The starting design is a 122-residue nanobody (VHH) that sits against a helical surface of a bacterial acylphosphatase. All structures and binding outcomes here are computed predictions, and none has been measured in an experiment.

Target sequence: MPELTETRRAFRIHGRVQGVGFRMWTYRTASELGLRGTVRNMPDGTVEVVAAGPLEALDRLRTLLHEGPPAAEVARVDETEPPAGDLPAGFEIR

Starting nanobody: QVQLQESGGGLVQPGGSLRLSCAASGFTVDKYIMSWVRQAPGEGREWVSDIIKFTDITYYADSVKGRFTIARDNVKNTLYLLMDSLKSDDTAVYYCARVNAGGVLSEFYPYWGQGTQVTVSS

Predicted structure:
């Protein structure tokens, strides 16, 4: 049987996280970690990150999301149910 | 002058326990995300655990979850790794590290200690 080599996780980032370069920072961070997925601003002021790849890279992303770019003030990172459906081949800002 | 110095390693039998310490100077440990990372002979570095700045939030690699506990003492400016139920696969040099703040830059862990050897003999 083929082994699954990719895991999908989703995160919701709370705090002063919109308008501070968070999506570009996430794109660069996730791309450097070899992850595919998306980042977008949500209407409630949070940021949604959906990422897929090796577990170690996802763990690293989760930790770094607590930091964010210099202008961000991250109050909380929630792990949420990842949406079903296709993810892009790379990492994209939405 | 950021410095990190690990201690507390040693030789232990399987099922035993150890507490590692990481004395920090030049910065305050609660202001940064801090990590334990290990390297077994002939292997790459393996992330073990994180503790998030200003919080009690901790994360663990699956291989150590339930057996290891990361902790921080802000009075002594010291990071700890409490290791229980040790297995031969835990044999490695253990490093404490400060996670790169504010960016993805070329170095994920810009500051490391010298390491402390943990050997779990069968």
């Amino acid at each position: 049987m083929p082994e699954l080599t990719e895991t999908r996780r989703a995160f919701r980032i709370h705090g002063r996280v919109q308008g501070v370069g968070f999506r570009m920072w996430t794109y660069r961070t996730a791309s450097e970690l070899g992850l595919r997925g998306t980042v977008r601003n949500m209407p409630d002021g949070t940021v949604e990150v959906v990422a897929a790849g090796p577990l170690e890279a996802l763990d690293r992303l989760r930790t770094l999301l607590h930091e964010g770019p210099p202008a961000a003030e991250v109050a909380r990172v929630d792990e949420t149910e990842p949406p079903a459906g296709d993810l892009p081949a790379g990492f994209e800002i939405r | 002058q950021v410095q990190l110095q690990e201690s507390g390693g040693g030789l232990v039998q399987p099922g035993g326990s150890l507490r590692l310490s990481c004395a920090a100077s030049g910065f305050t440990v609660d202001k940064y995300i801090m990590s334990w990372v290990r390297q077994a002979p002939g292997e790459g570095r393996e992330w073990v655990s994180d503790i998030i700045k200003f919080t009690d939030i901790t994360y663990y690699a699956d291989s150590v979850k339930g057996r290891f506990t990361i902790a921080r003492d802000n009075v002594k400016n010291t990071l700890y790794l409490l290791m229980d139920s040790l297995k031969s696969d835990d044999t490695a040099v253990y490093y404490c590290a400060r996670v790169n703040a504010g960016g993805v830059l070329s170095e994920f862990y810009p500051y490391w200690g010298q390491g402390t050897q943990v050997t779990v003999s069968s």

Numbering is sequential along each chain, not by an antibody scheme. In the binder's CDR2, D50 hydrogen-bonds to target T63, K53 forms a salt bridge with target E67, and I52, I57 and Y59 gather around target H66. I33 of CDR1 rests on target T63, and framework W47 on target D59. From CDR3, A101 meets target E67 and F108 lies against target R60 and L64.

The first step makes the binder substitutions F54N+E107G, in CDR2 and CDR3, where neither original residue keeps contact with the target. The variant is predicted to bind more tightly and becomes the current lead. The new residues form no lasting contacts either, so the interface offers no direct explanation.

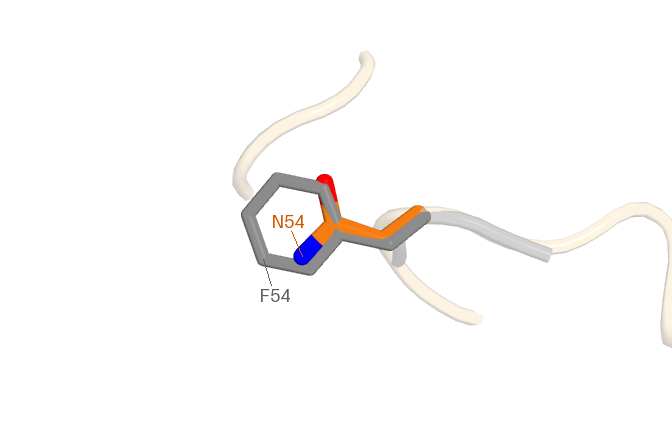
F54N, with the old side chain gray and the new one orange; target residues, blue in other close-ups, are too distant to be drawn. The close-ups each come from a single predicted structure, whose polar contacts are dashed; only those that persist from model to model count as bonds in the text.

Next, I33Q+F108E replaces the isoleucine on target T63 and the phenylalanine on target R60 and L64. The result is far inferior by the score and is set aside. It cannot be placed reliably on the target, plausibly because polar groups have replaced nonpolar packing surfaces, though either substitution could be responsible.

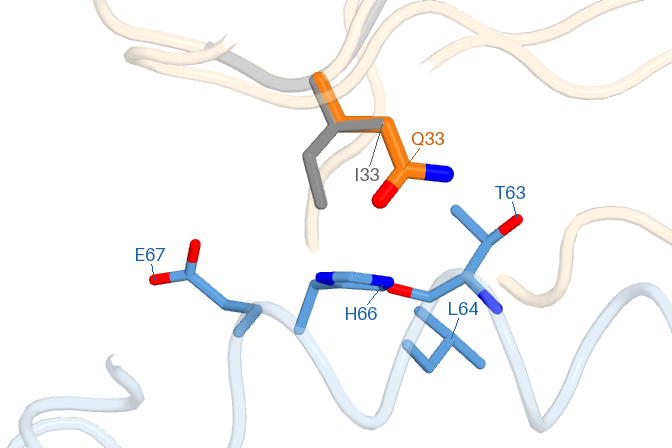
I33Q, overlaid on the earlier pose, with target T63, L64, H66 and E67.

Y59M+Y109F alters two tyrosines: Y59 lies against target R62 and H66 and hydrogen-bonds to the latter, while Y109 in CDR3 hydrogen-bonds to target R60. Predicted binding is much weaker, and both tyrosines stay. No dependable binding geometry emerges. Both replacements lack a hydroxyl, so lost hydrogen bonding is a likely contributor.

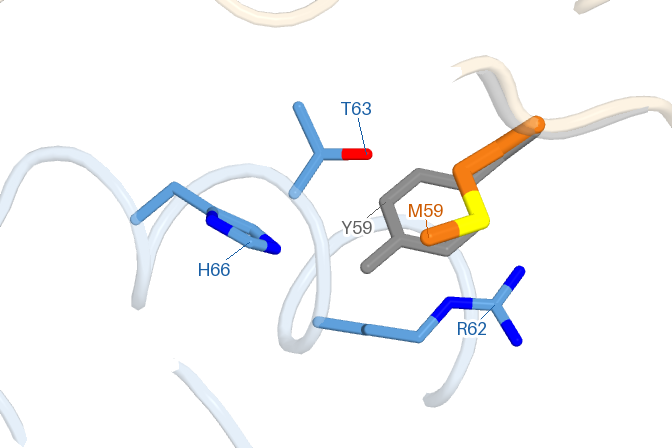
Y59M, superimposed on the earlier pose, beside target R62, T63 and H66.

Y32R exchanges a CDR1 tyrosine that has no stable partner on the target. By the score it is about level with the current lead, which is retained. The arginine finds no partner either, consistent with a position outside the interface.

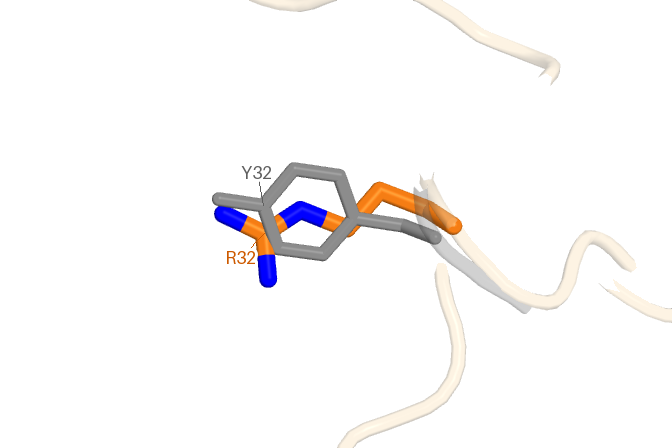
Y32R, with no target residue near enough to show.

In CDR3, P110D replaces a proline that also lacks a persistent target contact. This variant is superior by the score and is carried forward. The aspartate does not engage the target; an effect on loop conformation or overall charge is possible, but the contacts do not establish one.

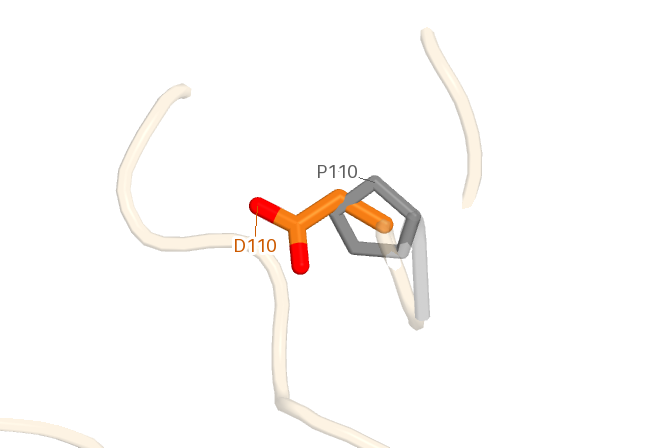
P110D, with no target residue within drawing range.

The following step, I52L+F108M, changes the residues lying on target H66 and on target R60 and L64, respectively. The pair is predicted to bind far more weakly and is dropped. L52 and M108 keep the same partners, and target R60 even gains packing from binder W47 and a salt bridge from binder D50. These contacts leave the decline unexplained.

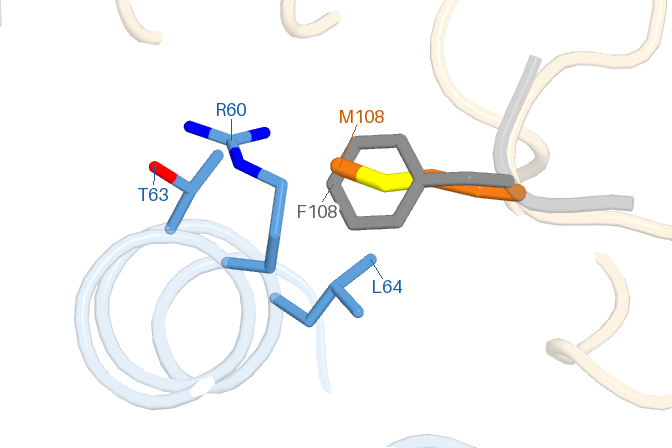
F108M beside target R60, T63 and L64.

D50H+I52S acts within CDR2, on the aspartate bonded to target T63 and the isoleucine against target H66. By the score it falls far below the current lead, which stands. The modelled placement becomes uncertain. Histidine may fit poorly where aspartate accepted a hydrogen bond, and serine offers little packing surface, but this step cannot separate the two effects.

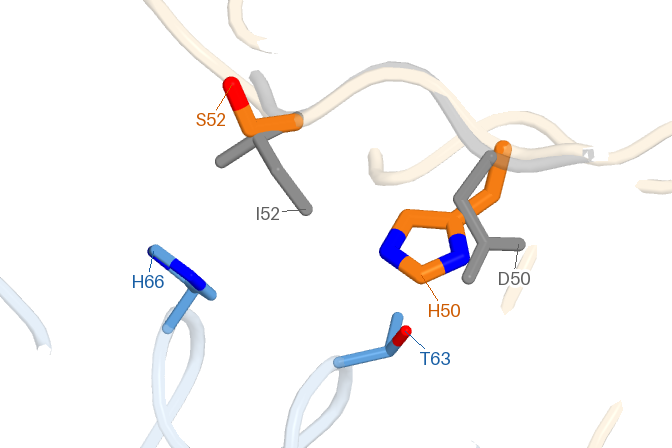
D50H+I52S, laid over the earlier pose, with target T63 and H66.

In G102R+F108G, a CDR3 glycine without a regular contact becomes arginine, and the ring on target R60 and L64 is removed. The variant is inferior by the score and is not kept. R102 stays unengaged and G108 only grazes R60, although the backbone of binder G107 gains a hydrogen bond to that arginine. This bond probably cannot make up for the lost packing.

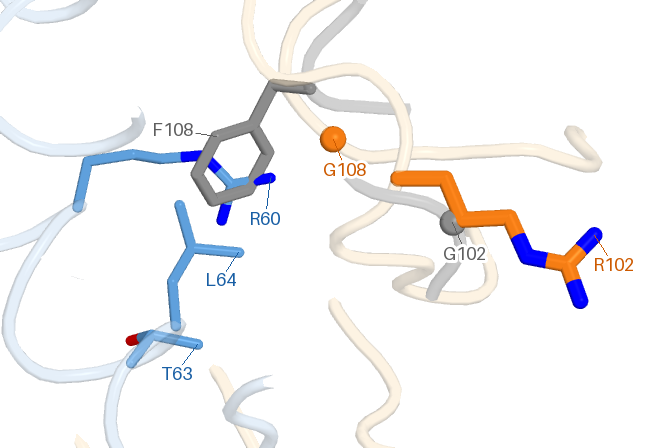
G102R+F108G, with target R60, T63 and L64.

D50G removes only the side chain that touches and hydrogen-bonds to target T63. Binding is predicted to be far weaker, so D50 remains. The variant has no well-defined position on the target, suggesting that the aspartate anchors CDR2, although the flexibility of glycine may also contribute.

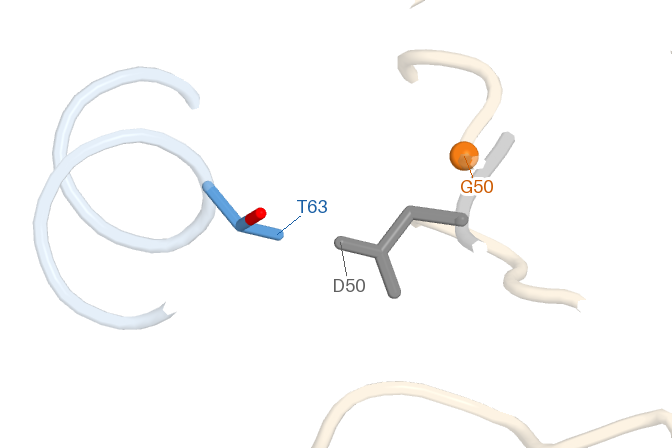
D50G beside target T63.

F108M now appears alone, replacing the ring against target R60 and L64. It is predicted to bind more tightly and joins the current lead. Methionine preserves both contacts, while R60 again gains packing from binder W47 and a salt bridge with binder D50. A flexible nonpolar chain may leave R60 room to settle among these partners. Since I52L+F108M was made from the same parent, its decline points to I52L, perhaps because leucine branches in a different place.

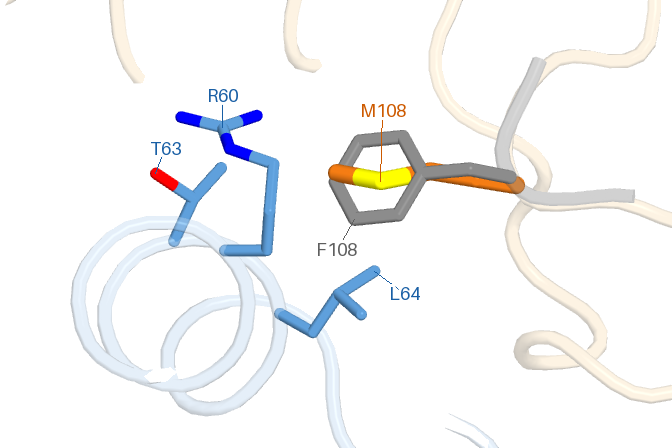
F108M among target R60, T63 and L64.

Y59N puts a small amide in place of the tyrosine spanning target R62 and H66. The outcome is far inferior by the score, and the substitution is discarded. As with the variant carrying methionine here, no reliable complex is obtained. Neither replacement combines a flat ring with a far-reaching hydroxyl, which this site appears to favor.

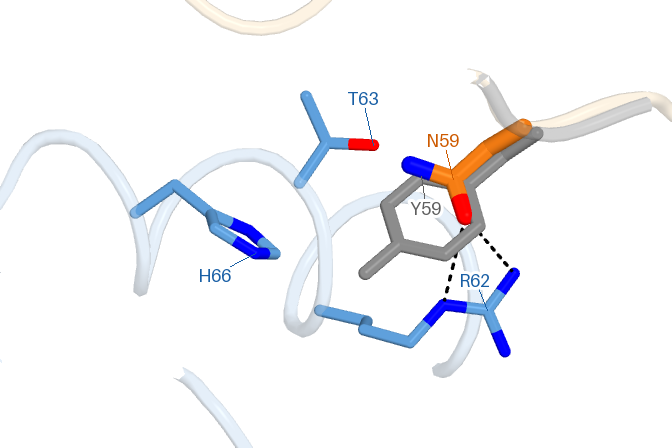
Y59N with target R62, T63 and H66.

T55S trims a methyl group from a CDR2 residue with no sustained target contact. Predicted binding is essentially unchanged, and the current lead keeps its threonine. Serine is likewise unengaged, so the methyl probably matters little to the interface.

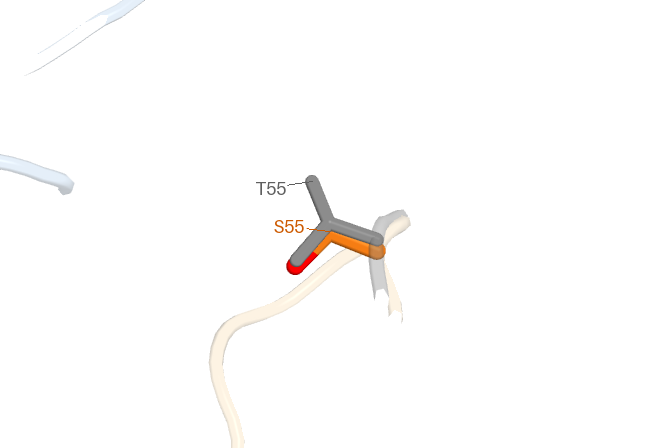
T55S, with no target residue close enough to appear.

V104Y+Y109D changes the CDR3 valine resting on target T29 and E32 and the tyrosine bonded to target R60. This design is predicted to bind much more weakly and is left behind. Y104 lies instead on target W25 and R28, D109 has no stable contact, and binder W47 and M108 both lose their packing on R60. Aspartate may be too short to hold R60 in place despite its complementary charge, or the bulky Y104 may displace the loop.

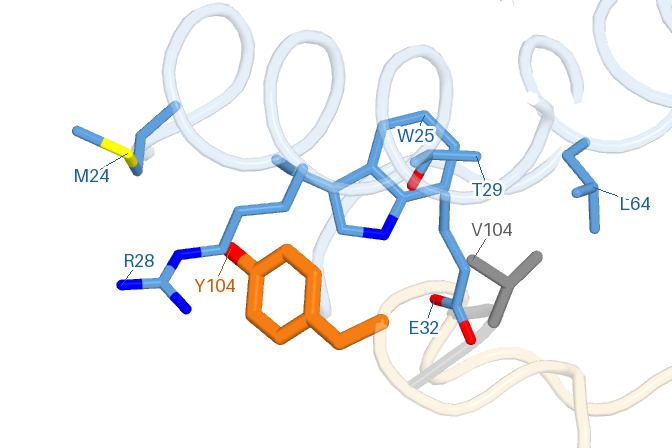
V104Y with target M24, W25, R28, T29, E32 and L64.

I52S, on its own, shortens the side chain that meets target H66. It proves far inferior by the score, and isoleucine is retained. The nanobody no longer adopts a convincing bound orientation. Together with the leucine result, this suggests that the position depends on shape as well as nonpolar bulk.

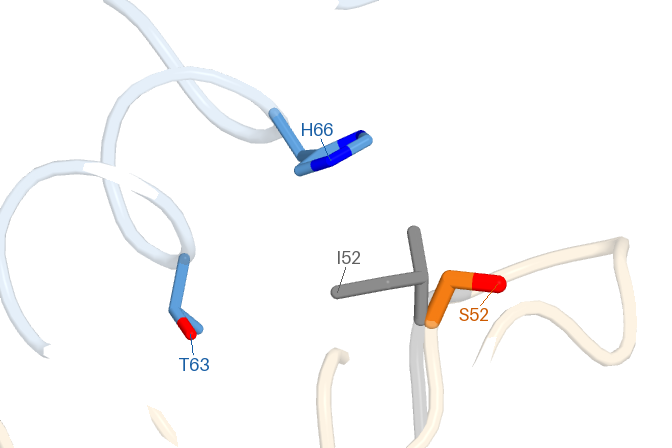
I52S, placed on the earlier pose, with target T63 and H66.

D50E+M108D lengthens the acid that links target R60 and T63, and replaces the methionine on target R60 and L64 with another acid. Much weaker binding is predicted, and neither substitution is adopted. The bound arrangement is again unresolved. Glutamate may overreach its partners, and aspartate would be a poor neighbor for L64, but their shares of the loss are unknown.

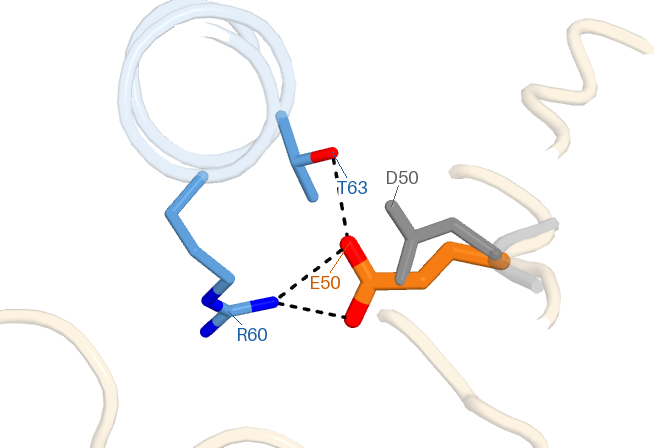
D50E beside target R60 and T63.

D30L+A101R replaces a CDR1 aspartate with no consistent contact and a CDR3 alanine that, in the current lead, only brushes target E67. The variant is superior by the score, and both substitutions are kept. L30 remains unengaged, whereas R101 lies against E67. A longer, positive side chain plausibly suits this acidic neighbor, although no salt bridge is seen for R101 and a contribution from D30L cannot be excluded.

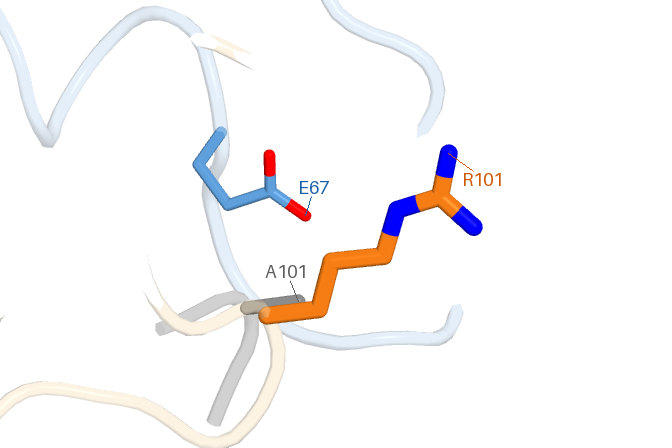
A101R beside target E67.

The best design overall therefore carries D30L+F54N+A101R+E107G+F108M+P110D. It is predicted to bind far more tightly than the start, and its interface is modelled with confidence.

Final nanobody: QVQLQESGGGLVQPGGSLRLSCAASGFTVLKYIMSWVRQAPGEGREWVSDIIKNTDITYYADSVKGRFTIARDNVKNTLYLLMDSLKSDDTAVYYCARVNRGGVLSGMYDYWGQGTQVTVSS

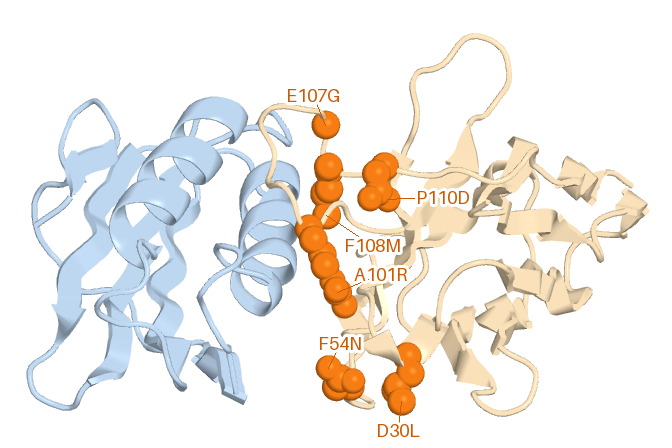
The whole final complex, with the target pale blue, the binder pale orange and side chains that differ from the start as orange spheres.

The predictions favor a binder that closely follows the target's helical stretch from D59 to E67. In CDR2 they favor a short acid at position 50 to link target R60 and T63, isoleucine at 52 against target H66, and tyrosine at 59 across target R62 and H66. Position 108 is best served by a nonpolar side chain on target R60 and L64, with methionine preferred to phenylalanine.

Support is less direct for binder I33 on target T63, H66 and E67, R101 on target E67, V104 on target T29 and E32, and Y109 bonded to target R60, since each is changed only in combination. Binder W47, K53 and L105 also make contacts but are never varied. Positions without target contacts tolerate the substitutions tried and sometimes bring predicted gains. The changes to avoid, by these predictions, are shrinking or reshaping the side chains at 50, 52 and 59, and probably placing glycine or an acid at 108, even with the target's positive R60 nearby.